The target is a coat protein from the Fiersviridae, or possibly one domain of it: MPSIANVTIKKNDGTTDIVYTAQAPSSGDGVPAVWKATSIGNAPAHQPEFRLSSREAGKGAKRALRSTYVYPHIATNSTTGLTTVVDRASADTNWNFPKGMPQADINEFVSQYANMLVSTLVKDCVKGGYAAS

The starting design is a 92-residue minibinder: SEEERRRRRRRRRERAERLYRATMALTARLIASDDSSPELKQAARNERRWVREQYAKALKLIEEDTDDADFLGNQADQYLDWIEEVLELLRQ

Predicted starting complex, target first:
Amino acid sequence: MPSIANVTIKKNDGTTDIVYTAQAPSSGDGVPAVWKATSIGNAPAHQPEFRLSSREAGKGAKRALRSTYVYPHIATNSTTGLTTVVDRASADTNWNFPKGMPQADINEFVSQYANMLVSTLVKDCVKGGYAAS
Amino acid sequence: SEEERRRRRRRRRERAERLYRATMALTARLIASDDSSPELKQAARNERRWVREQYAKALKLIEEDTDDADFLGNQADQYLDWIEEVLELLRQ
């Protein structure tokens, strides 16, 4: 089981780092590991947050994970300095692995799914709000 | 035990209701106050909508009668944590 650590990723420009700081480890089934981008804003409600939790599903060896990502759209009034949350974008992923799936297949699934999500075509579709046509 | 499971569900429901009521009361006050800027009023309206959604999601998980109420309760706690963050922000 991996130990929780900060995760550094690239911003939209592909070069600037942003750190998602570890806030809490997963202490048990259903308890999420939590990361926040603590450099954003000046309150927890301003900060993008990623959570990852896991459990055994059904009666035994089937594994299920859930991740959630919430990205607050914040705005600062230049005259008053007030920072407010305008709205939030979110994404959820459910990860399901059948009982008895070989580890090599699990590894390949995870790798290909992550690589699909970061592909230029898929990112462009999601940024634009339309599926590929 | 079943009795422990019922106590945890009740505790979560009480937390959910407390957070919801506090957030709704505070945002209503902010919206009604002549001292609130137009942008603060709009932020409060936006937060009311979002908190209502998280509260509904949390209650659905809390009220489900399933084999693993702790797993669903831990997921519900996620939504309640987000409501609590909003409440803390607006109290500033």

The site on the target is mostly strands, carrying charged residues such as K36, E49, R51, R55, R66 and R88. Beside them lie a loop around G30 and a short helical patch, P44 to H46. The binder faces this surface with its second and third helices.

Every structure and outcome here is a computational prediction, and none has been measured. Each round makes a few swaps in the binder and is compared with the running best, initially the starting design.

Suppose we introduce W50F and L89K. What happens to binding?

Result: Predicted binding falls sharply. The binder's W50 lies against the target's R88, and its L89 against the target's A45 and H46. The variant cannot be placed reliably, so its contacts are unknown. A smaller ring and a charge on a largely nonpolar patch are both plausible costs.

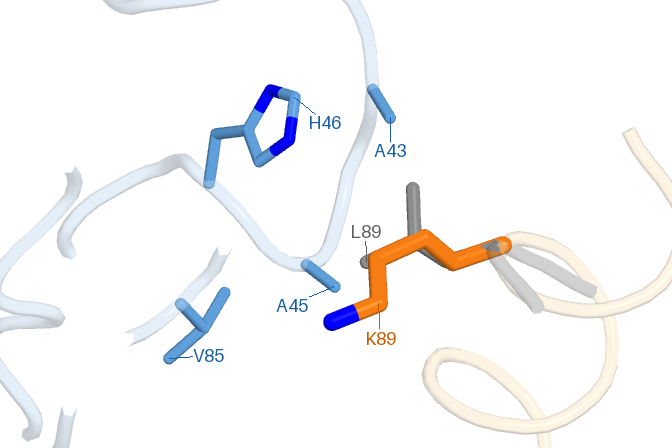
L89K, overlaid on the earlier pose near the target's A45 and H46, with the old side chain gray, the new one orange and target residues blue. In every panel, a dashed line is a polar contact in that particular model; only those that persist from model to model count as bonds in the text.

True or false: L40I, A43L, Q75R and Y79F would boost affinity.

Result: False; predicted affinity drops steeply, and no dependable pose emerges. Y79F removes the hydroxyl from a tyrosine that hydrogen bonds to the target's R66, while Q75R puts a positive charge near that same arginine. A43L adds bulk against the target's T84. Any of these could hurt.

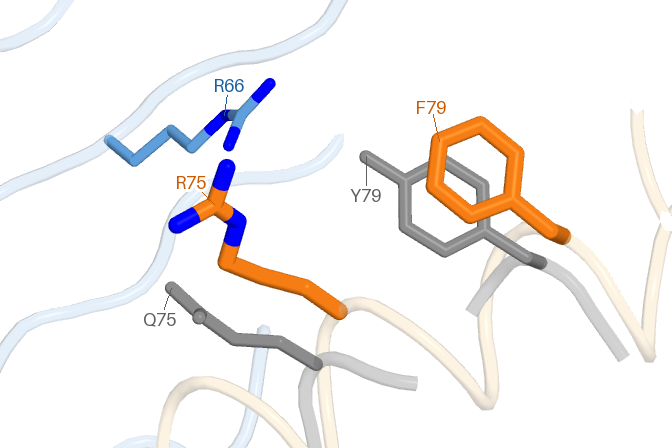
Q75R and Y79F beside the target's R66.

How would E39D, N74R, E85I and L89Q change the interaction?

Result: It is predicted to weaken, with the binder's placement uncertain. The original residues all touch the target: E39 hydrogen bonds to N77, N74 rests on G30, E85 forms a salt bridge with K36, and L89 covers A45 and H46. With so much disturbed, no single swap can be blamed.

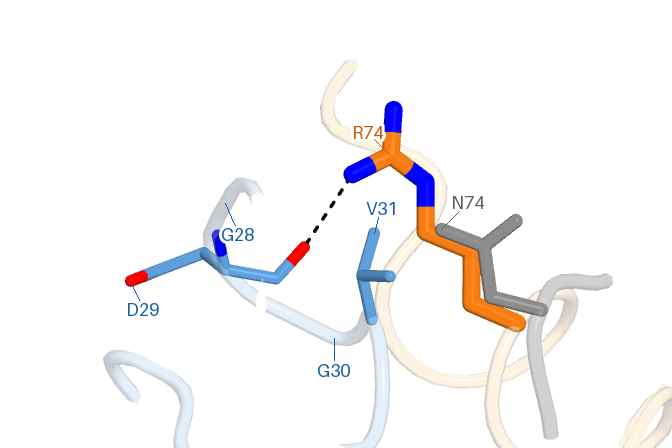
N74R at the target's loop from G28 to V31.

Say we make E85P and V86A. What does binding do?

Result: Predicted binding decreases, again without a reliable pose. Proline cannot keep the salt bridge to the target's K36, and it tends to distort helices like the binder's third. The binder's V86 only grazes the target's R88, making proline the likelier culprit.

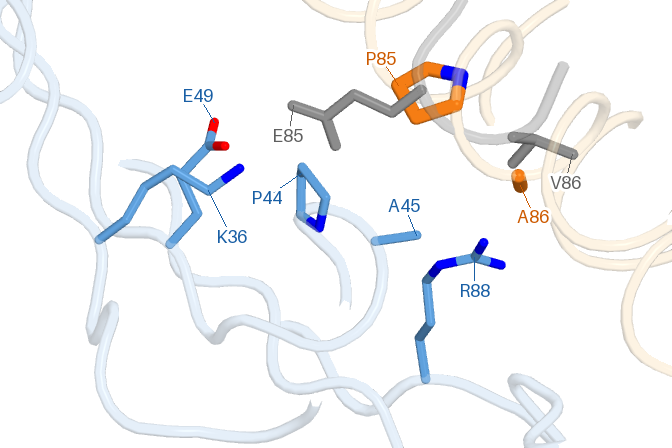
E85P and V86A, with the target's K36, P44, A45, E49 and R88.

True or false: A69N and Q78M would raise affinity.

Result: True, predicted affinity goes up, and this becomes the running best. On the binder's third helix, Q78 lies against the target's R51 and hydrogen bonds to its T68. Methionine gives up that bond and packs against both, perhaps because a flexible, nonpolar chain suits threonine's methyl group and arginine's hydrocarbon stem.

The binder's W82 also gains contact with the target's T68, while the binder's Y79 loses its hydrogen bond to the target's R66. The new N69, in a binder loop, just brushes the target's R55. The contacts point toward M78, though neither swap is tested alone.

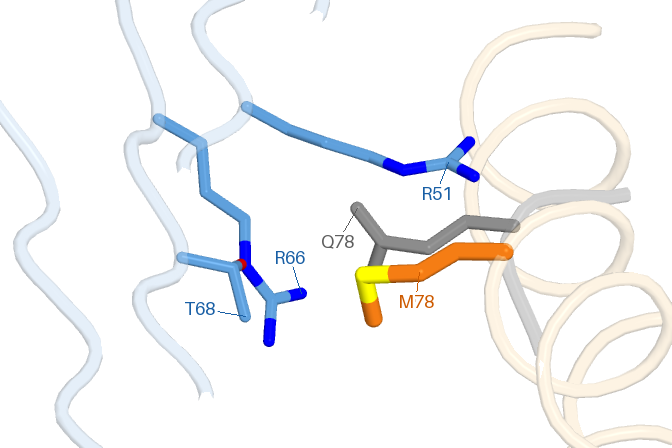
Q78M among the target's R51, R66 and T68.

What would A43Y, M78E, D81W and E85V do to the interaction?

Result: They are predicted to weaken it greatly, leaving no trustworthy pose. The binder loses the acids that pair with the target's R51 and K36, and the methionine at 78 becomes charged. Tyrosine may also be too large for alanine's spot against the target's T84.

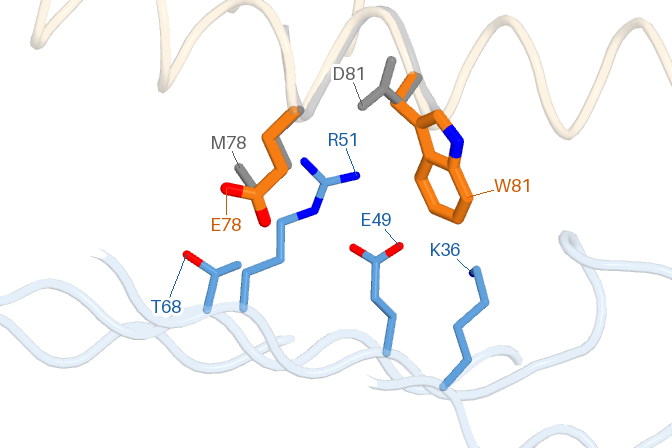
M78E and D81W, overlaid on the earlier pose near the target's K36, E49, R51 and T68.

Suppose we try S37T, L40K, D81L and E85D. What happens to binding?

Result: Predicted binding drops a long way, and the pose is unresolved. The binder's S37 and L40 only skim the target's L82, so the acids look more important. Leucine at 81 cannot form a salt bridge with the target's R51, and aspartate at 85 may be too short to reach its K36.

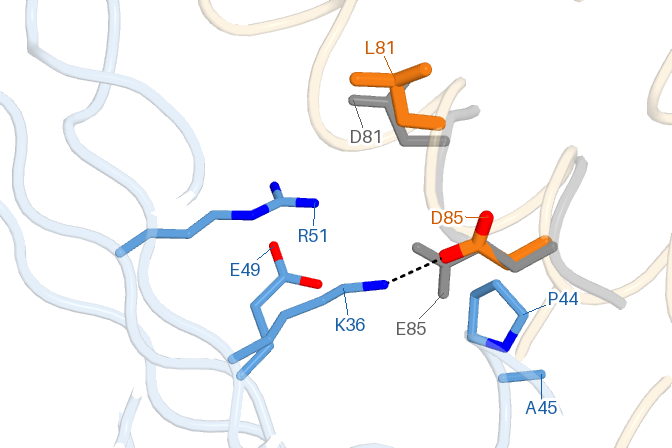
E85D and D81L, with the target's K36, P44, A45, E49 and R51.

True or false: F71G and E85D would strengthen binding.

Result: False; predicted affinity goes down. Glycine loses the packing that the binder's F71 has against the target's G30 and R55. D85 no longer pairs with the target's K36, suggesting that charge needs reach as well. The binder shifts, gaining contacts with the target's D87 and V70 but losing those with its N77 and T84.

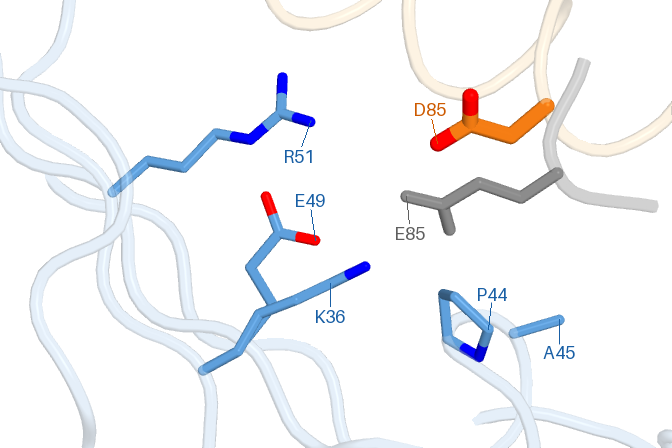
E85D near the target's K36, P44, A45, E49 and R51.

How would F71W and M78Y affect the interaction?

Result: It is predicted to become much weaker, with no convincing pose. Both swaps enlarge binder side chains that already touch the target, F71 at G30 and R55, and M78 at R51 and T68. Crowding is possible, but this round cannot say at which spot.

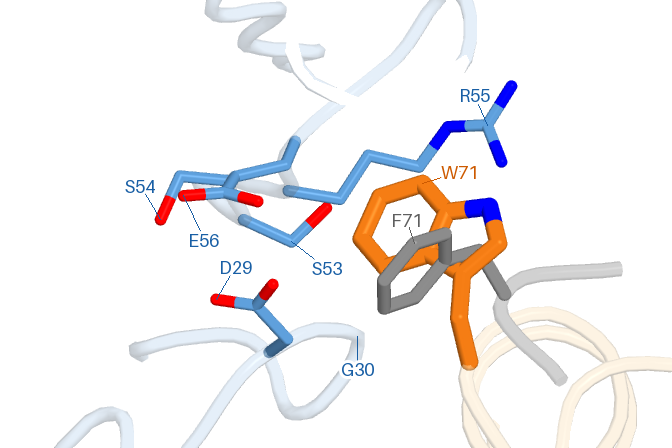
F71W beside the target's D29, G30 and S53 to E56.

Say we introduce E47L and L89Y. Where does binding go?

Result: Predicted binding falls heavily, and the binder finds no clear placement. E47L removes the second helix's salt bridge to the target's R88. L89Y puts a broad ring where leucine fits against the target's A45 and H46. Either could account for the loss.

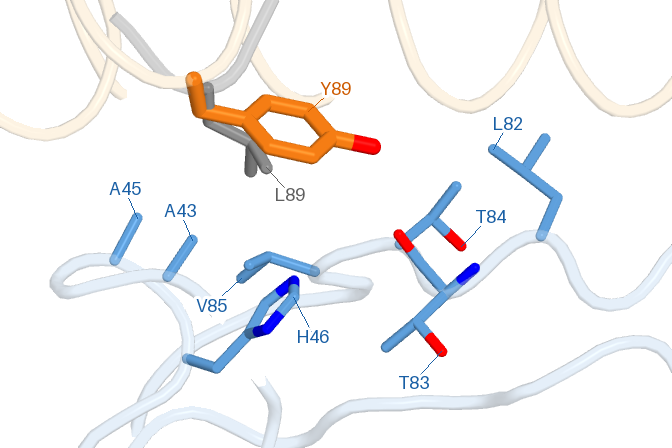
L89Y, overlaid on the earlier pose near the target's A45, H46, T84 and V85.

True or false: Y79F and L89R would improve affinity.

Result: False; predicted affinity is far lower, and the pose is uncertain. In the running best, the binder's Y79 makes only glancing contact with the target's R66. Suspicion therefore leans toward L89R, which, like lysine earlier, brings a charge to the target's A45 and H46.

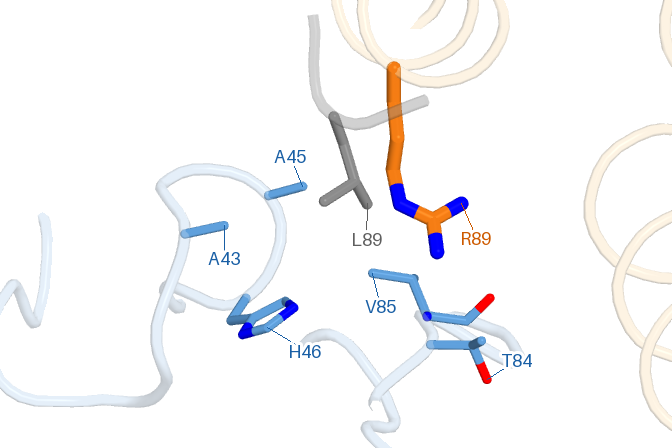
L89R near the target's A43, A45, H46, T84 and V85.

How would E47A and E85S change the interaction?

Result: They are predicted to weaken it. The salt bridges to the target's R88 and K36 both disappear, and S85 makes no lasting contact. The binder shifts toward the target's D87 and V70, and its M78 comes off the target's T68. The two glutamates may help hold the helices in position.

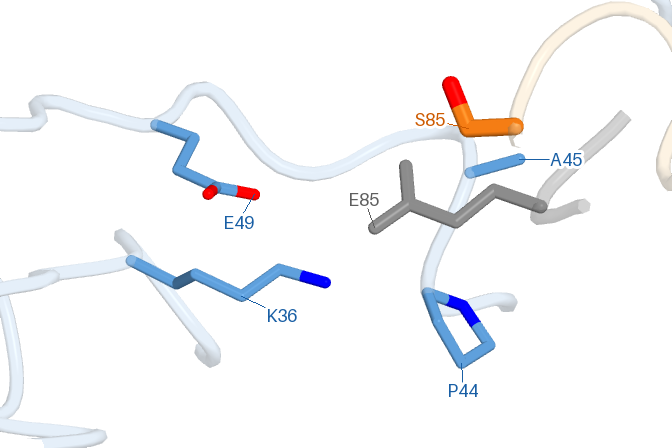
E85S, with the target's K36, P44, A45 and E49.

Suppose we make Q75R, W82K, E85I and L89R. What happens to binding?

Result: Predicted binding plunges, and no reliable pose remains. The binder's Q75 hydrogen bonds to the target's R66, while its W82 hydrogen bonds to the target's E49 and covers T68 and V70. Lysine cannot mimic that broad ring. The swaps also remove an acid and add positive charges opposite an arginine-rich surface, which probably compounds the damage.

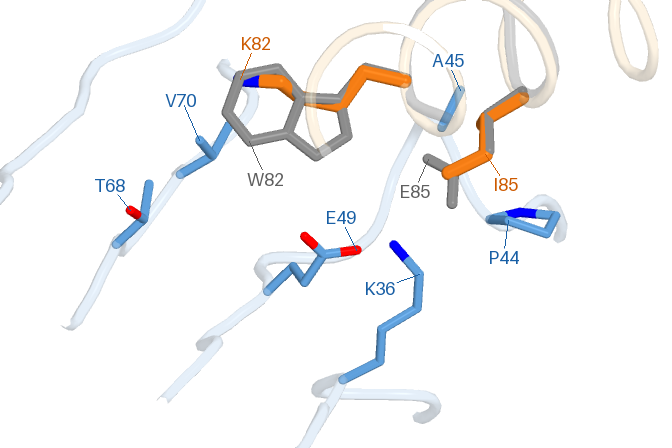
W82K and E85I, overlaid on the earlier pose near the target's K36, E49, T68 and V70.

True or false: F71W and L72D would boost affinity.

Result: True, predicted affinity rises, and both swaps join the running best. Tryptophan keeps phenylalanine's contacts with the target's G30 and R55 and spreads onto S53, S54, L65 and R66. Its backbone also hydrogen bonds to the target's R66. A wider ring seems to suit this stretch of strands.

Binder position 72 has no lasting target contact before or after. Since F71W also appears in the losing pair with M78Y, that tyrosine now looks the likelier problem, although D72 could be helping indirectly here.

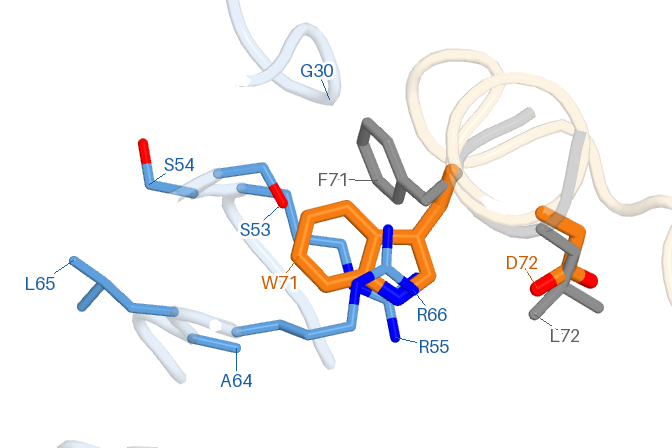
F71W and L72D, with the target's G30, S53 to R55 and A64 to R66.

What would R9A, T27S, D34P and N46Y do to the interaction?

Result: They are predicted to strengthen it, and all four carry forward. On the binder's second helix, N46 hydrogen bonds to the backbone of the target's V86. Tyrosine instead lies along the target's V85, V86 and D87 and hydrogen bonds to R88, including its backbone. A ring with a polar tip can both cover a strand and bond to it.

The other swaps make no sustained contact with the target. Y46 is the natural explanation, but effects on the binder's own fold cannot be excluded.

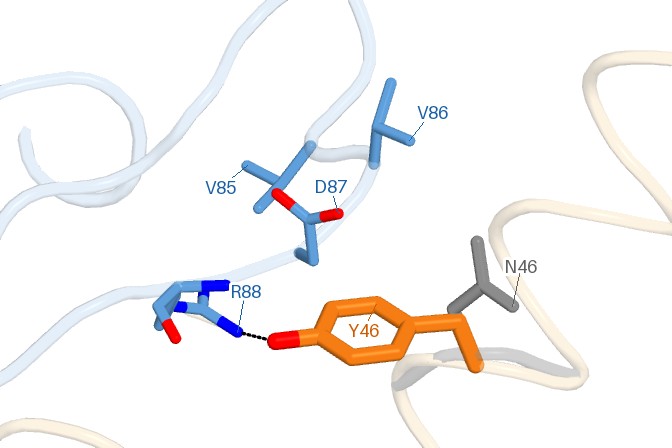
N46Y along the target's V85, V86, D87 and R88.

Say we try L40W and E85W. What does binding do?

Result: Predicted binding decreases. W40 settles against the target's L82 and T84, and W85 against its K36, P44, A45 and E49. The salt bridge to K36 is gone, however, and the added packing may not make up for it.

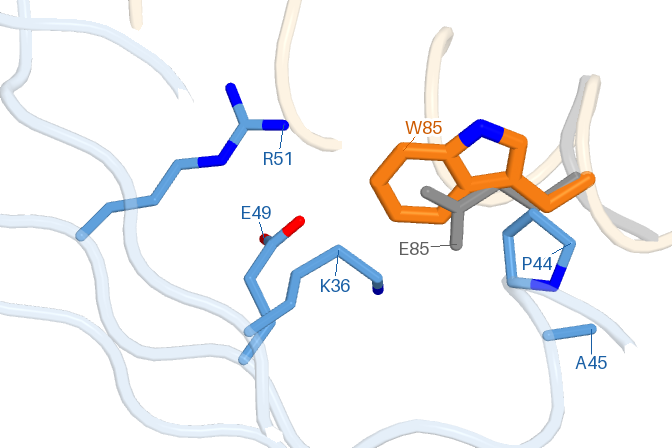
E85W among the target's K36, P44, A45, E49 and R51.

True or false: E39R and E85Q would increase affinity.

Result: False; predicted affinity declines. R39 touches the target's N77 without the old hydrogen bond. Q85 keeps the packing against the target's P44 and A45 and removes a negative charge near its E49, but loses the salt bridge to K36. That pairing may be worth the nearby repulsion, though E39R could also explain the decline.

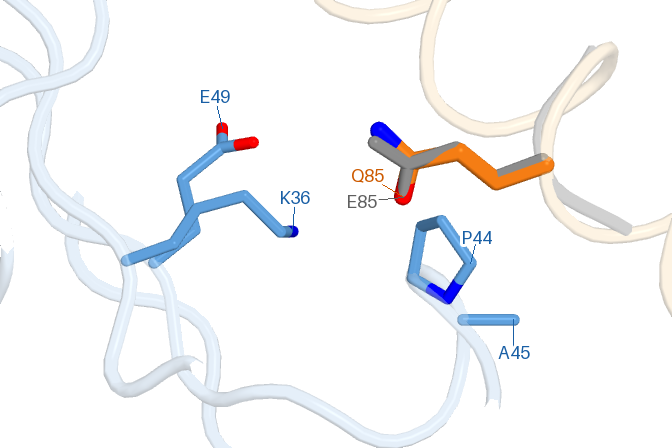
E85Q beside the target's K36, P44, A45 and E49.

How would E47A and V86A change the interaction?

Result: It is predicted to weaken greatly. A47 loses the salt bridge to the target's R88 and makes no lasting contact in its place. A86 gives up only a light touch on that arginine. The missing acid is the more visible cause, though trimming valine might also loosen the binder's own packing.

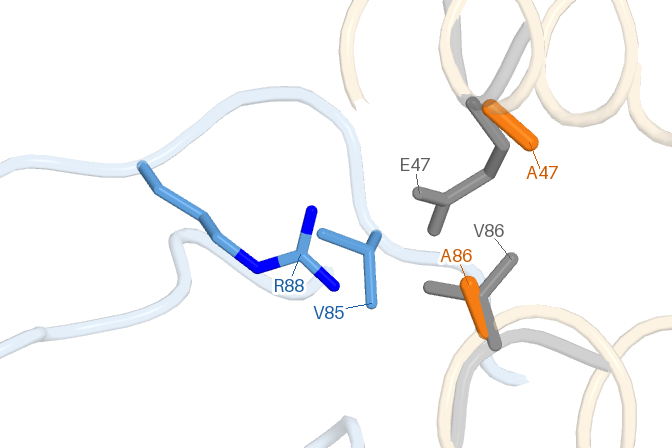
E47A and V86A near the target's V85 and R88.

The overall best carries A69N, Q78M, F71W, L72D, R9A, T27S, D34P and N46Y. It is predicted to bind far better than the start, with a confidently modelled interface: SEEERRRRARRRRERAERLYRATMALSARLIASPDSSPELKQAARYERRWVREQYAKALKLIEEDTDDNDWDGNQADMYLDWIEEVLELLRQ

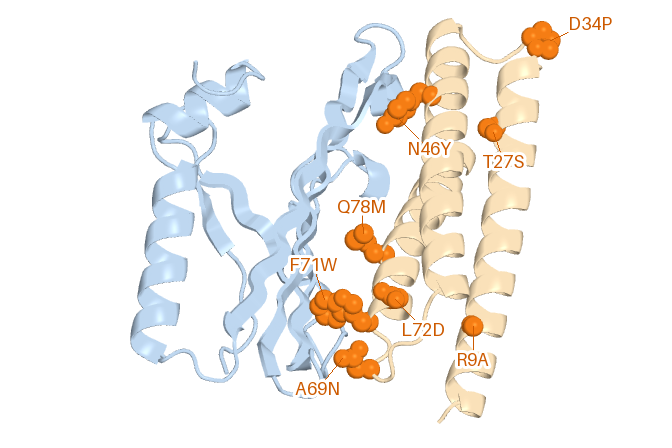
The final complex, with the target pale blue, the binder pale orange and side chains that differ from the start as orange spheres.

So what does this target want? The predictions favor broad or flexible side chains lying across its strands: binder tyrosine at 46 along the target's V85 to R88, tryptophan at 71 over S53 to R55 and R66, and methionine at 78 against R51 and T68. They also favor keeping the binder's W50 on the target's R88, W82 on T68 and V70, L89 on A45 and H46, and a small A43 against T84.

Around that packing, they favor acids facing the target's positive charges. The binder's E47 pairs with R88, D67 with R55, D81 with R51 and E85 with K36. The binder's E39, N74 and Q75 add hydrogen bonds to the target's N77, G30 and R66, respectively.

The predictions argue against removing those acids at 47, 81 or 85, shortening E85, putting charged or bulky residues at 78 or 89, and adding positive charge near the target's arginines. Because swaps always come in groups, each of these preferences is an inference, firmest where it recurs, as at E47, E85 and L89.